The target is a bacterial peptidoglycan-associated lipoprotein.

Target sequence: MYKKLLSSLVVLFALTGCSSDPTDSMSSCQMGAMQTSFMNHVGMEGDRVFFDLDKSAVTAAEAAKLDKQVAWLAQNENASVRIVVEGHCDARGTSEYNLGLGKRRAEAVKAYLVSKAVSADRIDTVSYGKERPAVVGSDEAAYAKNRRGVTVVIE

Starting minibinder: SRRKREEYAALISYRARVMEVLSDQLRALRASGASREARREVRRQMRNLSEFFDRREREIRAL

Predicted structure:
């Protein structure tokens, strides 16, 4: 459990793609043109939905973020794009419990996107459990950022 | 070909990170005495994603 830099998105975009926007969403700096286009469309934190403790339900406020993702995925130039939805948990509970909760969170996001006519063939899910916190910490501010479903564009 | 190289590099980088996380998860499950079913689920995720990434790599190489 190391260094905020290693556990934050800052480390993830230390890859060579960060020159154009080094202070924004960390995932956009690691990506090809399609992920950058996606992030520009959905905005800051628009690639992720947050969950309440022990829940996998997508709230109405978070569903609005997913509606923007749907709109981008439906554009003609993006019609062949696939995504992976990563399910994440905060650090509380066992690795086995959080494997299951992360999977349920990723599947809830997938189900919402499918209900909005995104083809299921375009969406894979994966559970990261509690293995990759976005924010290292044991306070509610960190936990809230870690309970998330993250959409990663795979061209 | 610059775009093709950039797309390939991004895909390879993401694949490496995903597989690293799943390997760490499997180690954590083994260390905590998790059920065989939990460990099997992680291995299933690894297989499914490997097949997806293999297909994408072939598609990118064909461009």
């Amino acid at each position: 459990m190391y260094k905020k830099l290693l556990s934050s998105l800052v480390v993830l975009f230390a890859l060579t793609g960060c020159s154009s926007d080094p202070t924004d969403s960390m995932s956009s700096c690691q990506m090809g043109a399609m992920q950058t286009s996606f992030m520009n469309h959905v905005g800051m934190e628009g690639d992720r939905v947050f969950f309440d403790l022990d829940k996998s339900a997508v709230t109405a406020a978070e569903a609005a973020k997913l509606d923007k993702q749907v709109a981008w995925l439906a554009q003609n130039e993006n019609a062949s794009v696939r995504i992976v939805v990563e399910g994440h948990c905060d650090a509380r509970g066992t690795s086995e419990y959080n494997l299951g909760l992360g999977k349920r969170r990723a599947e809830a996001v997938k189900a919402y996107l499918v209900s909005k006519a995104v083809s299921a063939d375009r969406i894979d899910t994966v559970s990261y459990g509690k293995e990759r916190p976005a924010v290292v910490g044991s306070d509610e501010a960190a936990y809230a950022k870690n309970r998330r479903g993250v959409t990663v564009v795979i061209e | 070909s610059r775009r093709k190289r950039e797309e390939y590099a991004a895909l390879i980088s993401y694949r490496a990170r995903v597989m690293e996380v799943l390997s760490d998860q499997l180690r954590a499950l083994r260390a905590s005495g998790a059920s065989r079913e939990a460990r099997r689920e992680v291995r299933r995720q690894m297989r499914n994603l490997s097949e997806f990434f293999d297909r994408r790599e072939r598609e990118i190489r064909a461009l």

Nothing here was measured in the lab: all structures and effects on binding are computational predictions.

## Design 1

The binder's Val21, in helix 1, rests against target Tyr128 and Arg132 and is mutated to Met. This design scores far below the starting sequence, which remains the running best. It has no reliable binding pose, so there are no contacts to explain the drop.

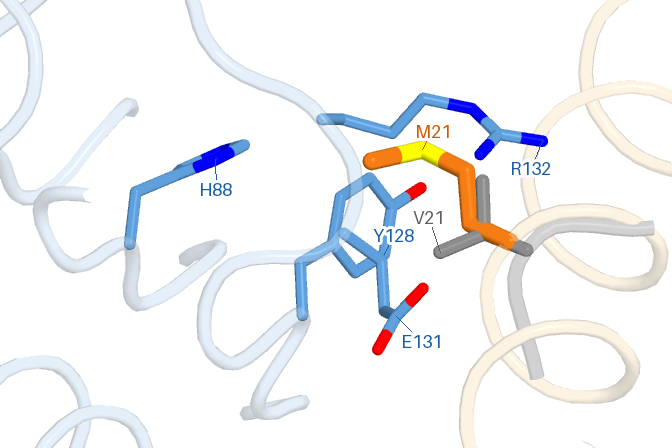
Val21 to Met overlaid on the earlier pose near target Tyr128 and Arg132, with the old side chain gray, the new one orange and target residues blue. Only one of the repeated predictions is pictured each time, with dashes for its possible hydrogen bonds; the text counts only contacts that most of the models share.

## Design 2

Helix 1 takes Ser13 to Pro, Tyr14 to Phe and Glu20 to Gln. Only Tyr14 has steady contacts, lying against target Val84, Val152 and Ile154 and hydrogen-bonding to Glu86.

The modelled interface deteriorates sharply, and the binder's placement becomes uncertain. Phe lacks the hydrogen-bonding hydroxyl and proline disrupts helices, so either could be responsible.

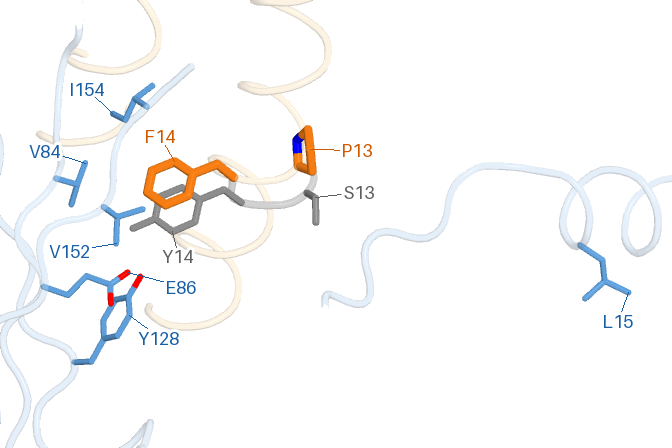
Tyr14 to Phe and Ser13 to Pro, with target Val84, Glu86, Val152 and Ile154.

## Design 3

Arg3 to Asn changes a helix 1 residue with no steady hold on the target. The result is far inferior by the score, with no dependable pose. The contacts do not account for this.

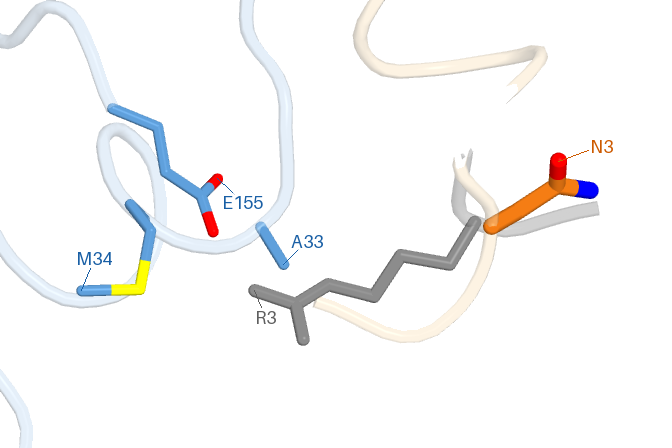
Arg3 to Asn overlaid on the earlier pose, with target Ala33, Met34 and Glu155.

## Design 4

Tyr14 to Leu comes with Arg17 to Val and Asp24 to Lys. In the running best, these helix 1 residues hydrogen-bond to target Glu86, hydrogen-bond to Gln30 and form a salt bridge with Arg132, respectively.

A much weaker binder is expected, and no clear pose emerges. The replacements cannot keep those bonds, and Lys24 would face a like charge, though no single mutation can be blamed.

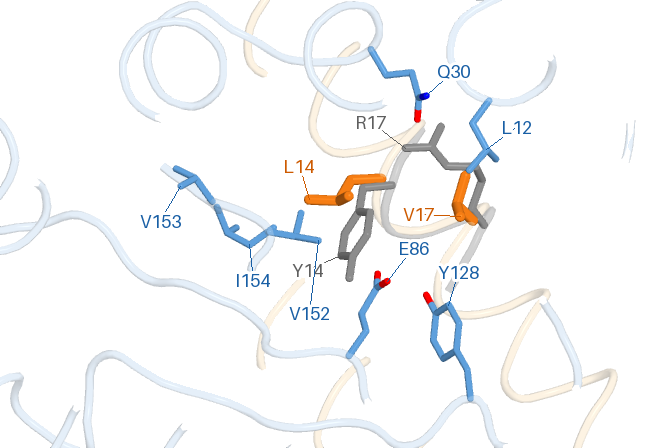
Tyr14 to Leu and Arg17 to Val overlaid on the earlier pose, with target Gln30, Glu86 and Val152.

## Design 5

Asp24 to Tyr replaces the binder's salt-bridge partner for target Arg132. The modelled interaction gets much weaker, with no settled pose. Since this is the only mutation, it suggests that a small, negatively charged side chain suits the spot beside that arginine.

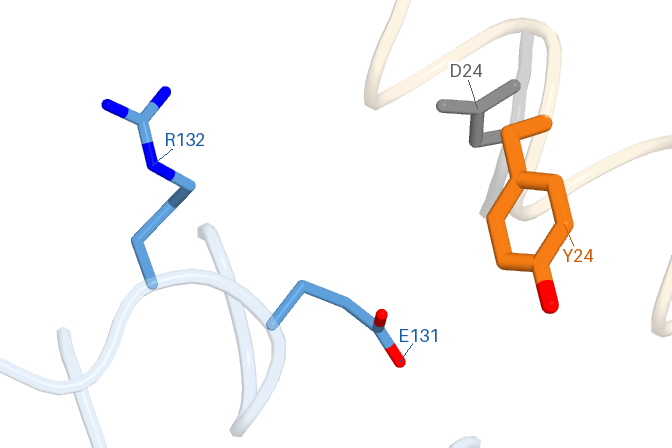
Asp24 to Tyr, with target Glu131 and Arg132.

## Design 6

The mutations are Ala10 to Phe, Arg17 to Ala and Arg56 to Ile. Ala10 grazes target Gln30 and Gly32, Arg17 bonds to Gln30, and Arg56, in helix 2, hydrogen-bonds to the backbone of Glu155.

It scores far below the running best and cannot be placed reliably. Losing the arginines' hydrogen bonds may matter, as may the bulk of Phe10.

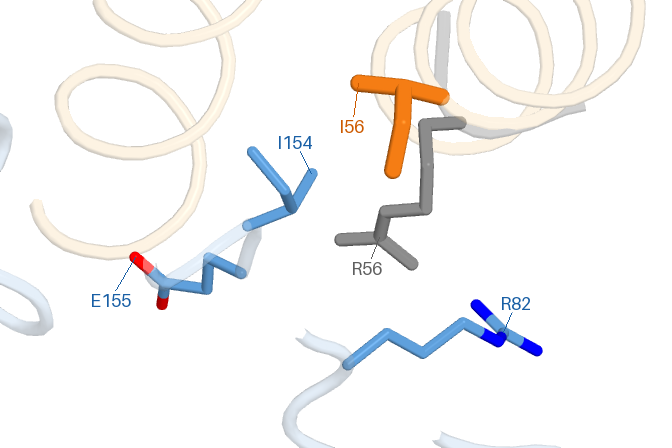
Arg56 to Ile overlaid on the earlier pose, with target Ile154 and Glu155.

## Design 7

Glu41, in helix 2, leans on target Leu99 and becomes Tyr. The modelled interface deteriorates badly, leaving the pose unresolved. A ring beside leucine sounds reasonable, but it may fit poorly, or the negative charge may be useful near target Lys103.

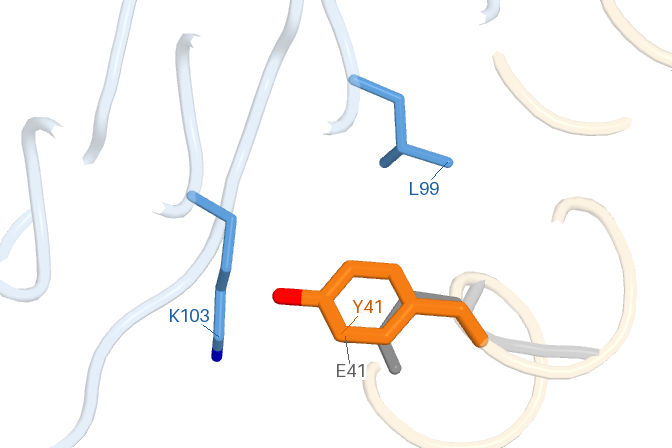
Glu41 to Tyr overlaid on the earlier pose, with target Leu99 and Lys103.

## Design 8

Here the binder gets Arg17 to Lys, Gln25 to Asp and Phe52 to Ser. Arg17 bonds to target Gln30, Gln25 hydrogen-bonds to the Ser127 backbone and touches Glu131, and Phe52 covers Arg82 and Val84.

By the score it is far inferior, and its pose is unclear. Asp25 would bring negative charge near Glu131, while Ser52 offers little packing surface, and both plausibly cost something.

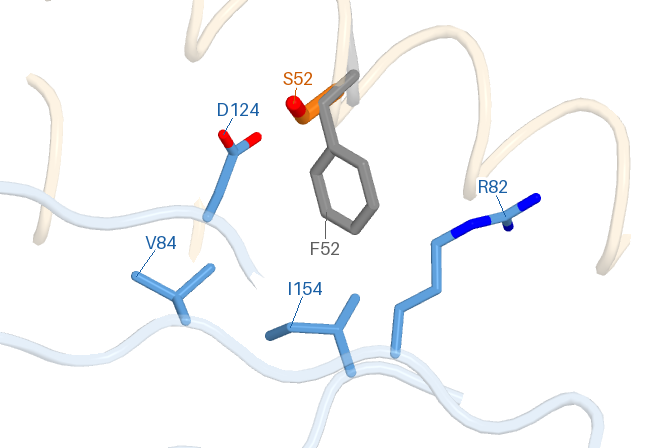
Phe52 to Ser overlaid on the earlier pose, with target Arg82 and Val84.

## Design 9

Ala10 to Val and Val18 to Leu enlarge helix 1 residues that lightly brush target Gln30 and Gly32, and Tyr128, respectively. Ala34 to Arg alters a loop residue resting on target Glu96.

The design is expected to be a far weaker binder and has no trustworthy pose. Arg34 might have complemented Glu96, but all three side chains grow, so crowding is a possibility.

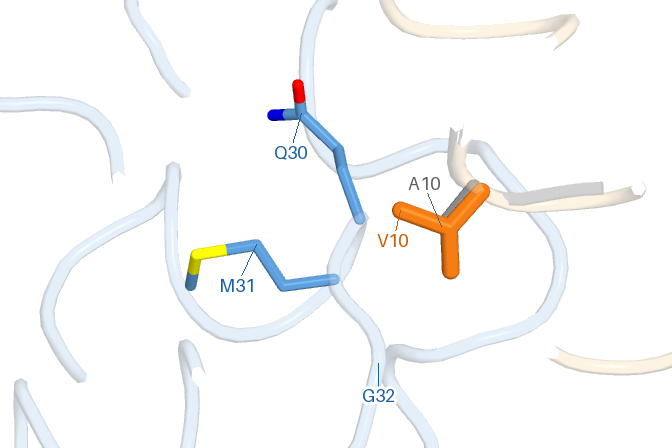
Ala10 to Val overlaid on the earlier pose, with target Gln30, Met31 and Gly32.

## Design 10

Glu7 to Lys reverses a binder charge lying next to target Glu155. Alongside it, Arg17 to His and Gln25 to Tyr replace the partners of target Gln30 and the Ser127 backbone.

The modelled interaction weakens greatly, and no pose is well defined. Any relief of repulsion at position 7 may be outweighed by disturbing the hydrogen bonds.

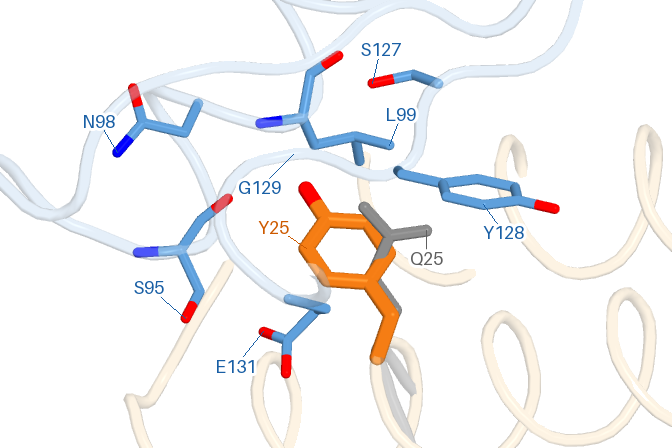
Gln25 to Tyr overlaid on the earlier pose, with target Ser127, Tyr128 and Glu131.

## Design 11

Ser32, at the end of helix 1, makes no steady target contact and becomes Glu. The modelled interface improves, and this becomes the running best.

Glu32 lies against target Thr94 and Ser95, hydrogen-bonding to both the backbone and side chain of Ser95. Its extra length probably bridges a gap that serine cannot. Ser95 is at the start of a target helix, where exposed backbone NH groups often welcome a carboxylate.

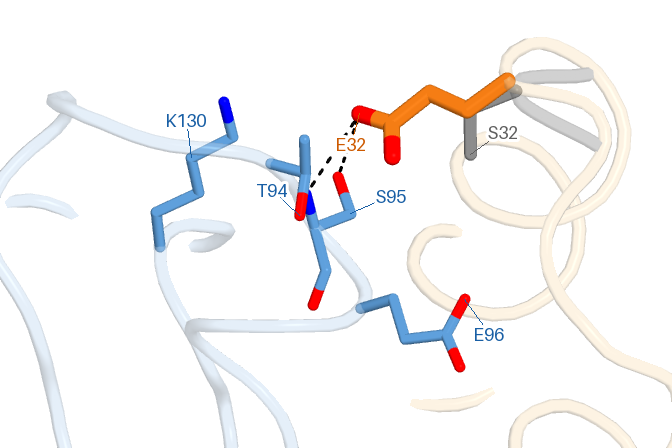
Ser32 to Glu, with target Thr94, Ser95 and Glu96.

## Design 12

With Glu32 in place, Val21 to Met returns, joined by Phe52 to Leu and Arg55 to Lys in helix 2. Val21 touches target Tyr128 and Arg132, Phe52 now sits on Arg82 and Ile154, and Arg55 has no steady partner.

This scores above the running best, and all three mutations are carried forward. Met21 keeps valine's partners and also reaches Glu131. Leu52 meets Arg82 and Asp124, while Lys55 sits near the like charge of Arg82. Binder Tyr14 loses touch with Val84, and Leu22 with Val126.

Flexible methionine and a smaller residue at 52 may let the helices settle better, but the credit cannot be divided. Met21 alone fared badly in design 1, so its effect appears to depend on the surrounding sequence.

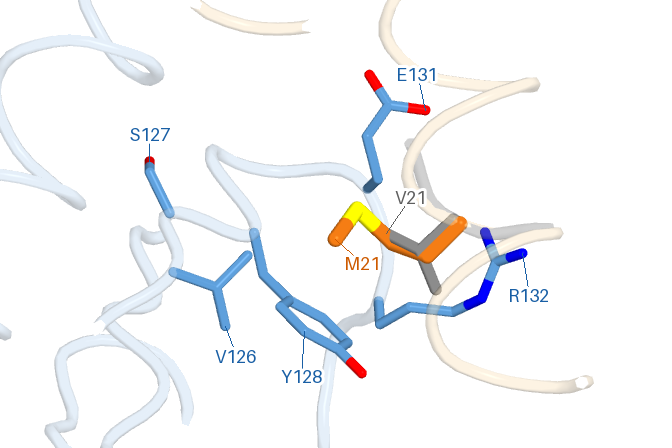
Val21 to Met, with target Tyr128, Glu131 and Arg132.

## Design 13

Leu11 to Trp enlarges a helix 1 residue that only skims target Ile154 and Glu155. The outcome is far inferior by the score.

Trp11 still just brushes Ile154. Binder Leu22 gains contact with Val126 and Tyr128, and Gln25 bonds to the Tyr128 backbone, but Met21 leaves Glu131. The ring may shift the helix without finding useful packing, though these changes do not clearly explain so large a drop.

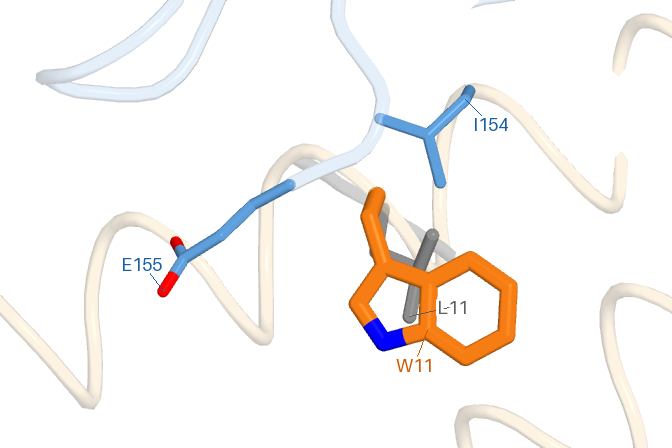
Leu11 to Trp, with target Ile154 and Glu155.

## Design 14

Glu32 to Tyr replaces the binder residue that touches target Thr94 and hydrogen-bonds to Ser95. A much weaker binder is predicted, with no reliable placement. Together with design 11, this suggests that the site rewards a carboxylate with the right reach, and that size alone is not enough.

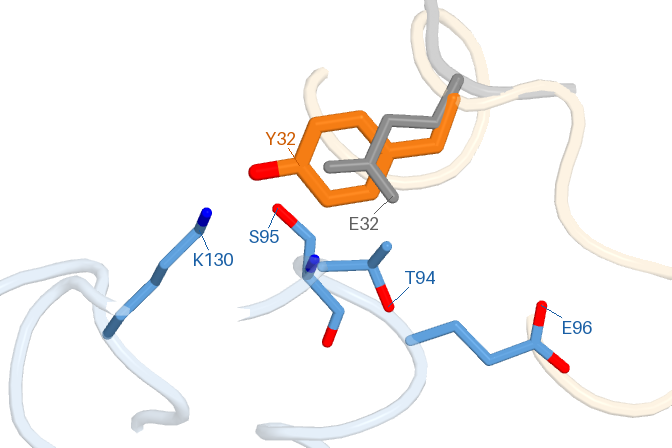
Glu32 to Tyr overlaid on the earlier pose, with target Thr94 and Ser95.

## Design 15

Ala10 to Met, Leu11 to Tyr and Phe53 to Leu all alter marginal contacts. Ala10 grazes target Gln30 through Gly32 and Glu155, Leu11 skims Ile154 and Glu155, and Phe53 brushes Ile154.

The modelled interface deteriorates greatly. Met10 does reach target Met31, and Tyr11 touches Ile154 and bonds to its backbone, while Leu53 has no steady partner. Despite further gains elsewhere, binder Tyr14 loses its packing with Glu86, Met21 with Glu131, and Arg56 loses its bond to Glu155. The new contacts may come at the expense of better ones.

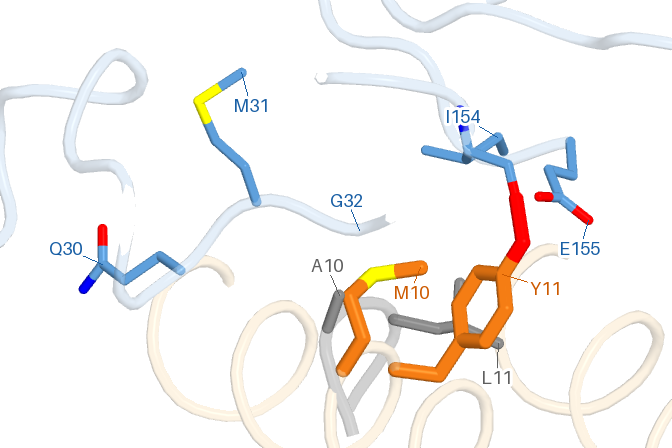
Ala10 to Met and Leu11 to Tyr, with target Met31, Ile154 and Glu155.

## Design 16

The binder takes Glu7 to Arg, Glu20 to Ala and Leu52 to Tyr. Glu7 adjoins target Glu155, Glu20 hardly reaches Arg132, and Leu52 rests on Arg82 and Asp124.

It scores below the running best. Arg7 still touches Glu155, without the repulsion, and Ala20 stays marginal. Tyr52 spreads over Arg82, Val84 and Arg122 through Asp124, bonding to the backbones of Ile83, Arg122 and Ile123. Binder Leu22 and Gln25 also gain contacts, but Tyr14 loses packing with Glu86 and Met21 with Glu131. A shift of helix 1 may offset the gains, though its cause is not isolated.

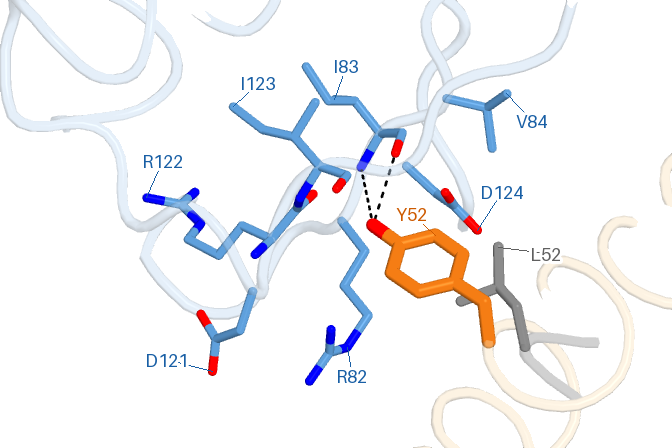
Leu52 to Tyr, with target Arg82, Ile83, Val84, Arg122, Ile123 and Asp124.

## Design 17

Ala10 to Arg is combined with Arg56 to Tyr and Glu59 to Asp. Ala10 lies loosely by target Gln30 through Gly32, Arg56 bonds to the Glu155 backbone, and Glu59 forms a salt bridge with Arg82.

The modelled interaction gets far weaker, and the pose is uncertain. Arg10 may crowd the target, Tyr56 may lose the bond, and the shorter Asp59 may not reach Arg82.

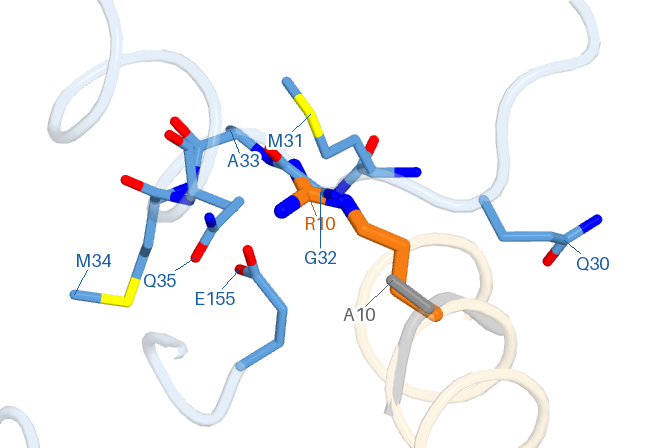
Ala10 to Arg overlaid on the earlier pose, with target Gln30, Met31, Gly32 and Glu155.

## Design 18

Ala10 to Asn accompanies Gln25 to Ser and Leu52 to Asp. Ala10 has only its glancing contacts, Gln25 bonds to the target's Ser127 backbone, and Leu52 touches Arg82 and Asp124.

This scores far below the running best, without a clear pose. Ser25 is probably too short for the bond, and Asp52 would trade nonpolar packing for a negative charge beside Asp124.

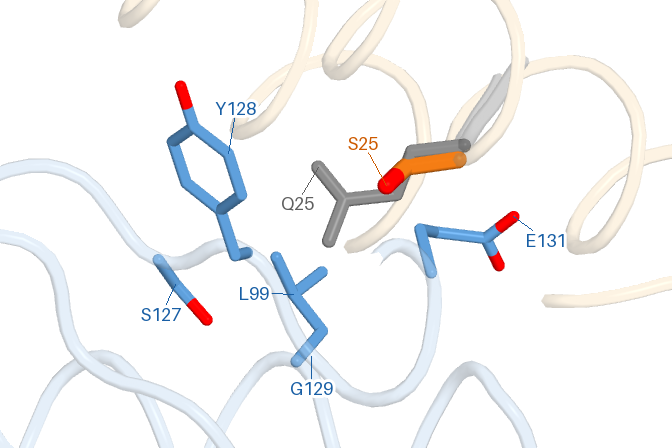
Gln25 to Ser overlaid on the earlier pose, with target Ser127, Tyr128 and Glu131.

## What the predictions favor

The overall best is design 12, carrying Val21 to Met, Ser32 to Glu, Phe52 to Leu and Arg55 to Lys. It scores far above the start, and its interface is predicted with confidence.

Final sequence: SRRKREEYAALISYRARVMEMLSDQLRALRAEGASREARREVRRQMRNLSELFDKREREIRAL

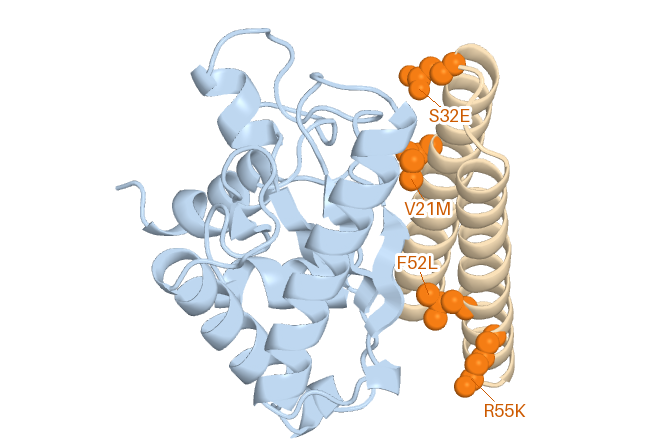
The final complex, with the target pale blue, the binder pale orange and side chains that differ from the start as orange spheres.

The predictions favor acidic side chains at binder position 32, for target Ser95, and at 24, for Arg132. Single mutations support both, and also argue for keeping Glu41 beside Leu99.

The other preferences are less certain, as they rest on combined mutations. They are Tyr14 for its ring and its bond to target Glu86, Gln25 for the Ser127 backbone, Arg56 for the Glu155 backbone and Glu59 for Arg82. Met21 against Tyr128, Glu131 and Arg132 and the medium-sized, nonpolar Leu52 against Arg82 and Asp124 are favored in the final combination. Untested contacts complete the interface: binder Leu29, Ala34, Ser35 and Ala38 around Glu96, Val42 on Leu99, and Gln45 and Leu49 on Val126.

The models argue against tyrosine at 24, 32 or 41, tryptophan at 11, and small polar residues at 52. Every design that enlarges Ala10 or replaces Arg17 also loses, though always alongside other mutations. Extra contacts are best avoided when they displace existing ones.